Nanobody substitutions against an ANTAR domain-containing protein

The target, an ANTAR domain-containing protein from Micromonosporaceae: MQTALRSRVLIEQAKGVLAERLKLDMAEAFTLLRGDARNHNRRLSDLAQAIVDGTEQIPPATVANPPR

The starting nanobody, numbered sequentially along its chain: QVQLQESGGGLVAAGGSLRLSCAASGNITFIYDMGWYRQAPGKERELVASIRSNGRTKYADSVKGRFTISRDNAKNTVYLAMASLKPEDTAVYYCAAEIITLRPGRGVPLTRTRYWGQGTQVTVSS

Modelled complex:
């Protein structure tokens, strides 16, 4: 009961952190979170916890140069 | 580990149309945007059009009203429909995609990487 609510809160908090730091909307932030969790075989709530605890470094958005 | 494959370039008469496609494959977490850049001989590479994961588009002024970008997120593919082509549209067209990855584990930095295709030639004859 409360475990499911706590996981949802963590996921929403992580989406907020990603959206703010990366200048994403909330749907984009969720897509990123899910894609990263899937690619690294991590539970979504575990990844969300790591982001909320500030253990992930999130650099500002950058514009990459074209290849030469 | 990400590859972009362009197709659809070629030779076309002025006033004609072409449709470029670019499919991204490999280890993809989240494609923030996809788009097309072009480079004519002696000129710097310029943005032609881009489309963000949320559907928002940007166009160079020189192609507005003539080119349309669209995206199929399920296929990780971007398209550029080019109409009313002019000789000044002649260039190598490059597909680009910006991909965001969160690294696992504590303290691992986020990566934000732009990948480029090899380019496809578009030539518009007078």

All structures and binding outcomes here are model predictions, and experiments might show something different.

Round 1 makes R52->V in CDR2 and R114->T in CDR3 of the starting design, which serves as the reference. The variant is expected to be a much weaker binder. In the reference, R52 forms a salt bridge with target E28 and hydrogen-bonds to the backbone of target K23, while R114 rests against target A64. The variant has no reliable placement. Valine can make neither polar interaction, a plausible cause, though the two substitutions are not separated.

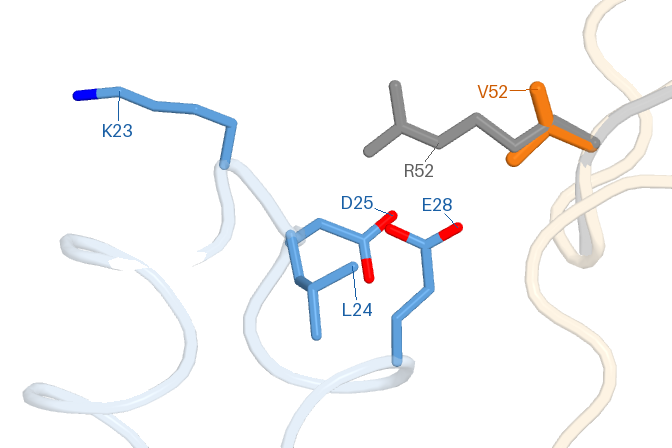
R52->V near target K23, L24, D25 and E28, with the variant laid onto the earlier pose, the old side chain gray, the new one orange and the target's residues blue. In every panel, a dashed line is a polar contact in that particular model; a bond that most other predictions lack is treated as absent in the text.

Round 2 tries S53->V in CDR2 with E98->T in CDR3, and the pair scores below the reference. Binder S53 hydrogen-bonds to target E28, whereas binder E98 only grazes target T62. Valine may be a poor neighbor for the E28 carboxylate, but the variant's position is too uncertain to confirm this.

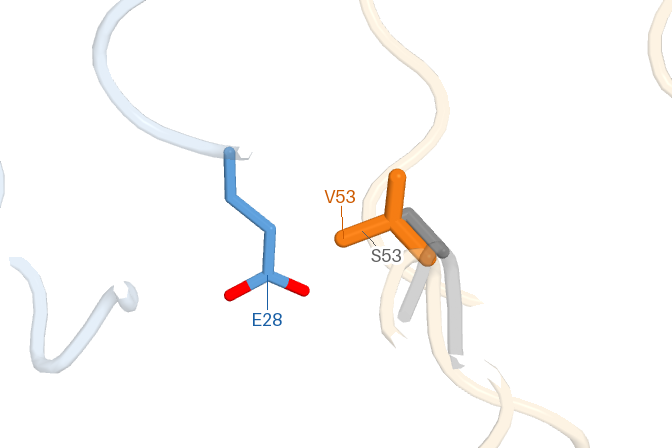
S53->V beside target E28, with the variant laid onto the earlier pose.

Round 3 changes CDR3 with T101->Y, L102->H and P104->E. The result scores about level with the reference, which is kept. L102 had lain against target L18, L32 and D36, and P104 against target H40 and R42. Now Y101 and H102 hold no consistent contact, and E104 only brushes H40. The binder settles differently, with its P109 meeting target P59 and its R112 bonding to the backbone of target L22, which may offset the losses.

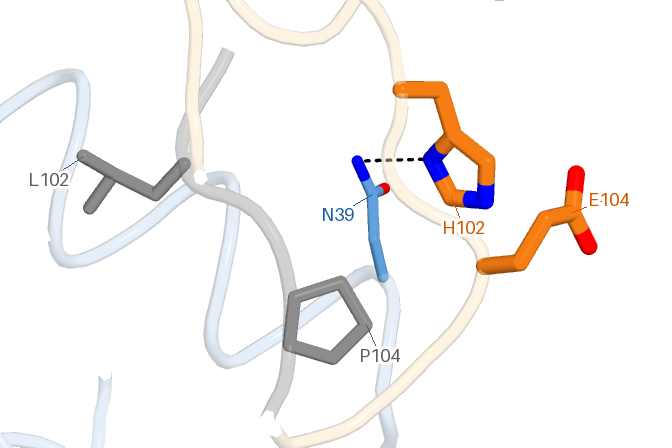
L102->H and P104->E with target N39, the old binder laid onto the new pose.

Round 4 tests I100->V alone in CDR3, and predicted binding is essentially unchanged, so the reference stays. Valine is one carbon smaller and still reaches target L32, apparently enough for this hydrophobic spot. Backbone hydrogen bonds from binder N54 to target E28 and from binder L102 to target D36 drop out at no evident cost.

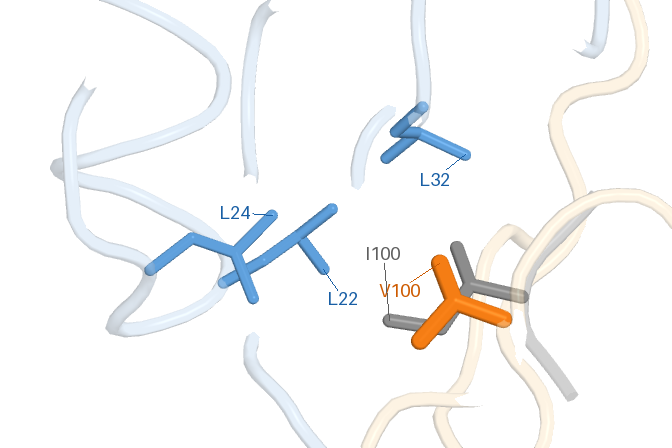
I100->V among target L22, L24 and L32.

Round 5 combines I100->V with R112->P, also in CDR3. This design is expected to be a weaker binder than the reference. V100 still meets target L32, but P112 gives up the arginine's contact with target A61. Binder L102 loses its bond to target D36, and binder P104 leaves target R42. Since I100->V alone is neutral, the proline is the likely cause, perhaps because it is short and constrains the backbone.

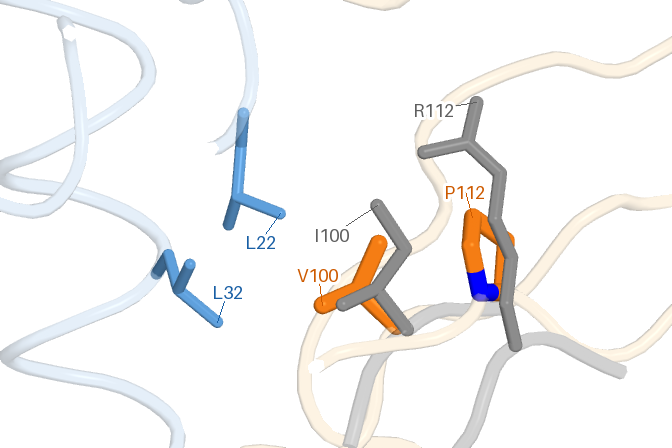
R112->P and I100->V, shown with target L22 and L32 and the old binder laid onto the new pose.

In round 6, F30->N in CDR1 and S53->Y in CDR2 together score far below the reference. The F30 ring covers target L24, E28, T31 and L32, a largely nonpolar patch that a small amide would fill poorly. Tyrosine also replaces the serine that bonds to target E28. No dependable complex emerges, and either substitution could be responsible.

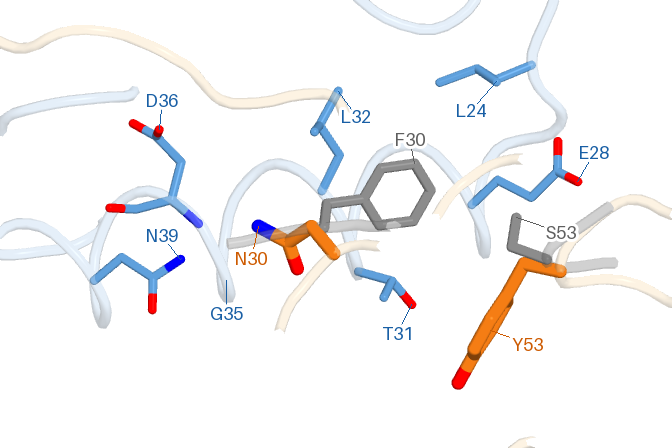
F30->N and S53->Y, with target L24, E28, T31, L32, G35, D36 and N39.

Round 7 makes N27->S and I28->G in CDR1. The variant is expected to bind about as well as the reference and is not carried forward. Position 27 loses only a glancing contact with target N39. G28 keeps the hydrogen bond to N39, which comes from the binder's backbone and needs no side chain. Binder T29 loses its contacts with target G35, D36 and N39, and the contacts do not explain why this costs so little.

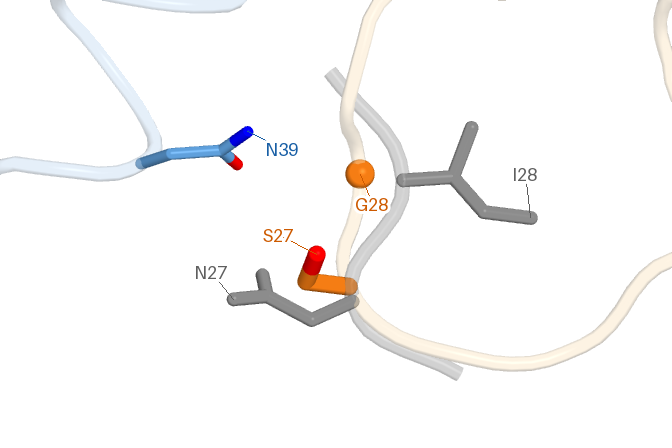
I28->G and N27->S near target N39.

Round 8 introduces N54->K in CDR2, which scores below the reference. N54 hydrogen-bonds to target D25 and sits against target E28, bonding to it through the backbone. Lysine might seem suited to two acidic neighbors, yet the variant cannot be placed with confidence. The site probably prefers the geometry of a short amide to an added positive charge.

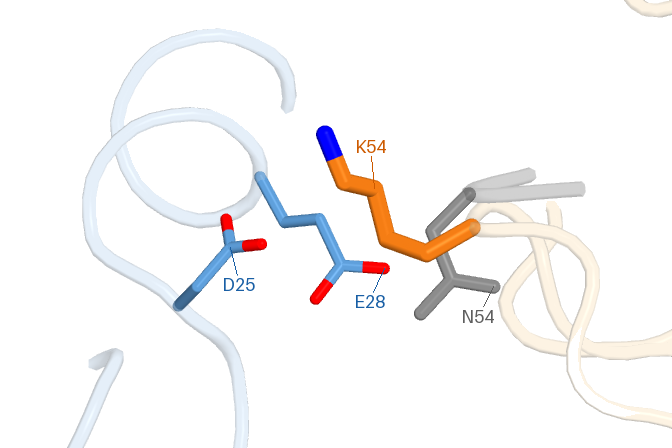
N54->K beside target D25 and E28.

Round 9 pairs T29->S in CDR1 with P104->G in CDR3. The design is expected to be a stronger binder and becomes the reference. S29 keeps the threonine's hydrogen bond to target N39 and adds one to target D36. G104 trades the proline's contacts with target H40 and R42 for a light touch on target R42 and E56. Binder T101 gains a bond to D36, while binder I28 loses its bond to N39. Better hydrogen bonding around D36 and a freer loop could both contribute.

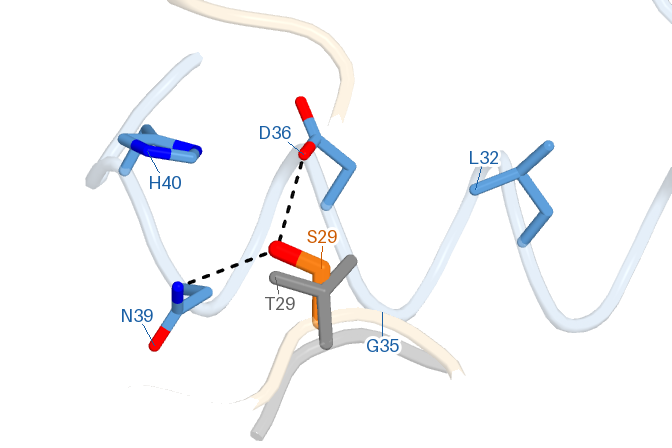
T29->S with target L32, G35, D36, N39 and H40.

Round 10 makes S53->N in CDR2 along with L110->T and R112->I in CDR3, and the set scores below the reference. N53 stays against target E28 without the serine's hydrogen bond. T110 gives up the leucine's contacts with target L22 and I58 but bonds to target E56 and the backbone of target Q57. I112 only skims target V63 and N65, and binder T101 loses its bond to target D36. The new bonds appear not to repay the losses, which cannot be assigned to one substitution.

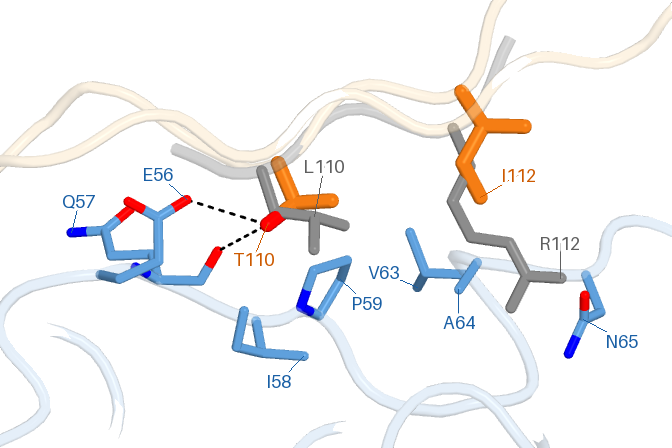
L110->T and R112->I along target E56 to P59 and V63 to N65.

Round 11 tests L110->G alone in CDR3. It scores above the reference and takes its place. The leucine had nestled against target L22, I58 and P59, while glycine makes only faint contact with target Q57 and P59. Binder R112 gains target T62, but binder T101 loses its bond to target D36 and framework W116 leaves target P66 and P67. These contacts do not account for the gain. Possibly, removing the side chain lets CDR3 lie closer to the target's C-terminal loop.

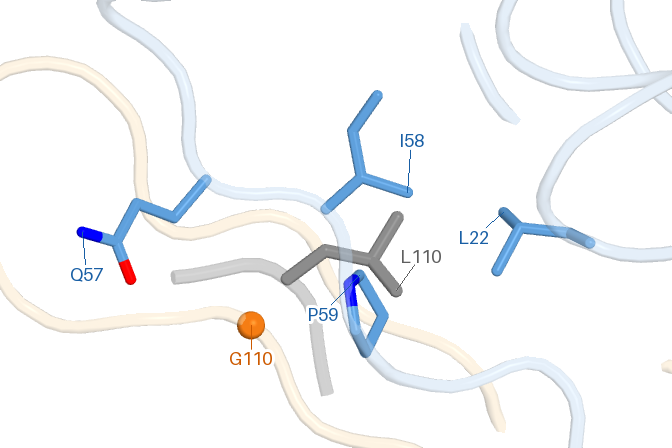
L110->G with target L22, Q57, I58 and P59.

Round 12 brings S53->R in CDR2 together with R103->K and V108->G in CDR3. The variant is expected to be a stronger binder, so it is the new reference. R53 exchanges the serine's bond to target E28 for contact with target T31, showing that this bond is dispensable here. K103 retains a backbone hydrogen bond to target E56, and G108 edges toward target T55 and Q57, where valine had no lasting contact.

Elsewhere, binder I100 reaches target L22, binder G104 bonds through its backbone to target D36, and binder R106 bonds to the backbone of target H40, although binder L102 leaves target L18. A more flexible CDR3 may be fitting better, but no single substitution can be credited.

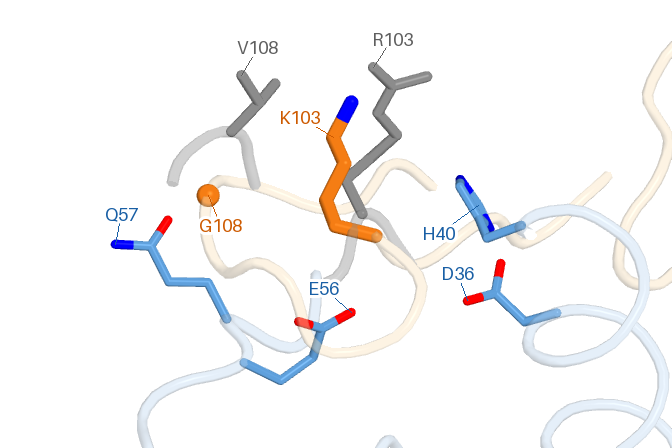
R103->K and V108->G with target D36, H40, E56 and Q57.

Round 13 makes Y32->L in CDR1 with G105->S and R112->V in CDR3. A much weaker binder than the reference is expected. In the reference, Y32 leans on target L24, and the G105 backbone bonds to target E56. R112 by now lies along target P59 and A61 and bonds to the backbones of target L22, A61 and A64. Valine lacks that reach, and serine could disturb a glycine-rich turn. The variant's placement is unreliable, so these remain guesses.

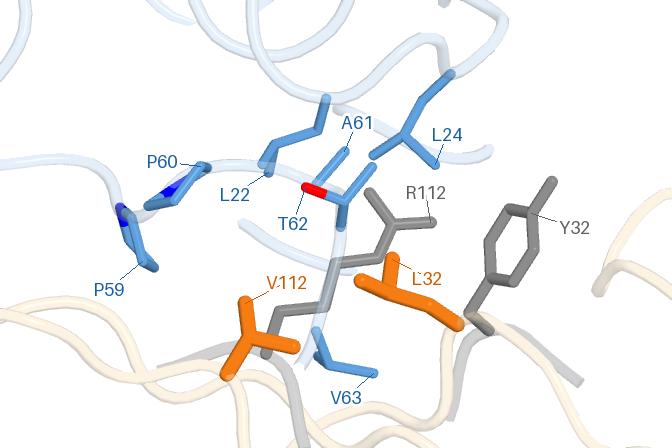
R112->V and Y32->L with target L22, L24 and P59 to V63.

Round 14 tries I28->T alone in CDR1, and it scores far below the reference. I28 only grazes target R38 and N39, and threonine keeps neither contact. The larger losses are indirect: binder S29 comes away from target D36, and binder R53 from target T31. Threonine may alter the shape of CDR1. Glycine was tolerated here on an earlier reference, so the effect seems to depend on the residue or its context.

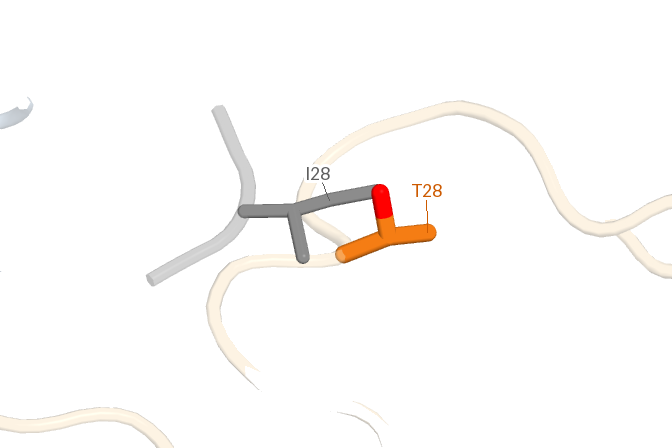
I28->T, with no target residue close enough to be drawn.

In round 15, S29->N and Y32->N in CDR1 give a design expected to be a far weaker binder than the reference. N29 preserves the hydrogen bonds to target D36 and N39 but fits less closely against D36. N32 hardly reaches target L24, which the tyrosine covered. Binder R53, N54 and E98 lose their packing with target T31, E28 and V63, respectively, while binder W116 regains target P66. Losing the ring may loosen this side of the interface, though its effect is not isolated.

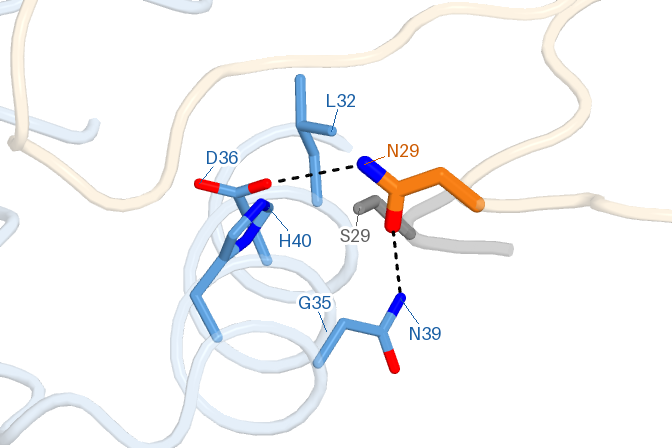
S29->N with target L32, G35, D36, N39 and H40.

Round 16 makes G104->T alone in CDR3, which scores far below the reference. The G104 backbone bonds to both target D36 and E56, and threonine replaces these bonds with contact against target R42. Binder L102 and G105 also lose their hold on E56, and binder I100 leaves target L22. New contacts from binder N27 to target N39 and from L102 to target L18 do not compensate. A branched side chain probably prevents the backbone shape that bridges the two acids.

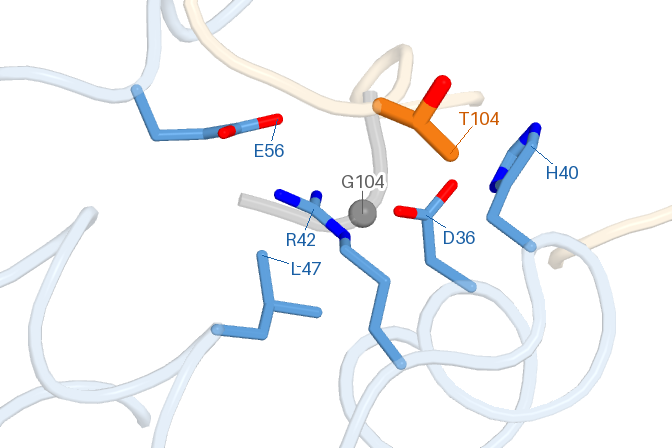
G104->T among target D36, H40, R42, L47 and E56.

Round 17 combines N27->S in CDR1, N54->L in CDR2 and R106->K in CDR3. The variant is expected to be a weaker binder than the reference. S27 loses a marginal contact with target N39. L54 rests against target A27 and E28 but cannot make the asparagine's hydrogen bond to target D25. K106 stays against target R42 without the arginine's bonds to target H40 and E56. Binder S29 also leaves target D36, and binder I100 leaves target L22. The lost polar contacts at 54 and 106 are both plausible causes.

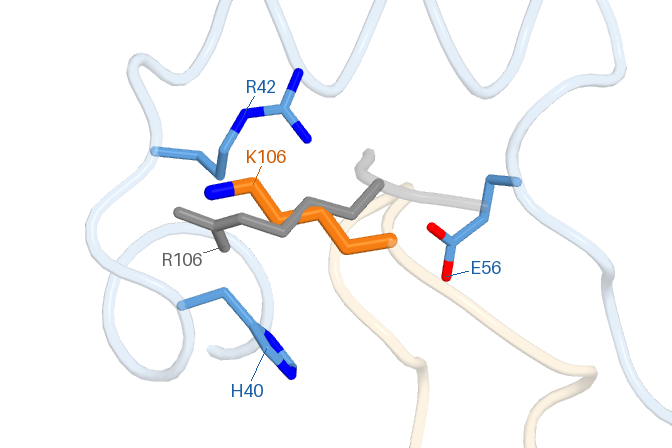
R106->K with target H40, R42 and E56.

The best design overall is the round 12 reference, which carries T29->S, S53->R, R103->K, P104->G, V108->G and L110->G. It scores far above the starting design, and its interface is predicted with confidence.

Its sequence: QVQLQESGGGLVAAGGSLRLSCAASGNISFIYDMGWYRQAPGKERELVASIRRNGRTKYADSVKGRFTISRDNAKNTVYLAMASLKPEDTAVYYCAAEIITLKGGRGGPGTRTRYWGQGTQVTVSS

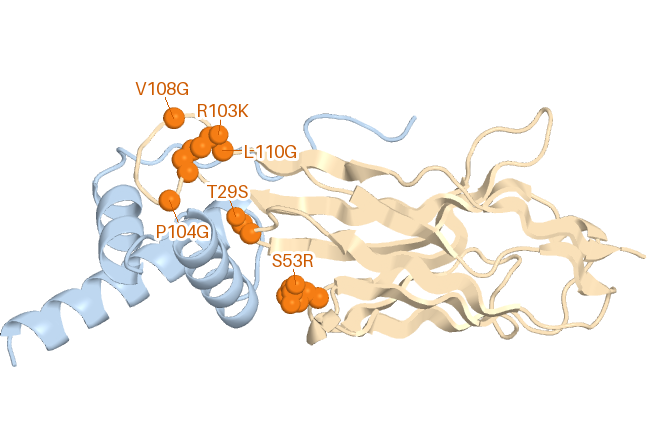
The whole final complex, with the target pale blue, the binder pale orange and the side chains that differ from the start as orange spheres.

Against this target, the predictions favor a hydrophobic center, with binder F30, Y32, I100 and L102 covering the surface around target L22, L24, T31 and L32. Designs that lose either aromatic ring fare poorly, though always alongside other substitutions. Early variants tolerate valine at 100, and histidine at 102 when the pose rearranges. Around this center they favor specific polar partners: binder R52 for target E28, N54 for target D25, and a small hydroxyl at 29 for target D36 and N39. Arginine at 53 fits against target T31.

In CDR3, the predictions favor glycine at 104 and 110, in a flexible loop whose backbone bonds to target E56 from positions 103 to 107 and to target Q57 from 110. Arginines at binder 106 and 112 reach the target's backbone, the first despite lying near the like charge of target R42. On the best design they argue against threonine at 104 or 28. Lysine at 54 is also disfavored and, less certainly, so are shorter residues at 52 and 112.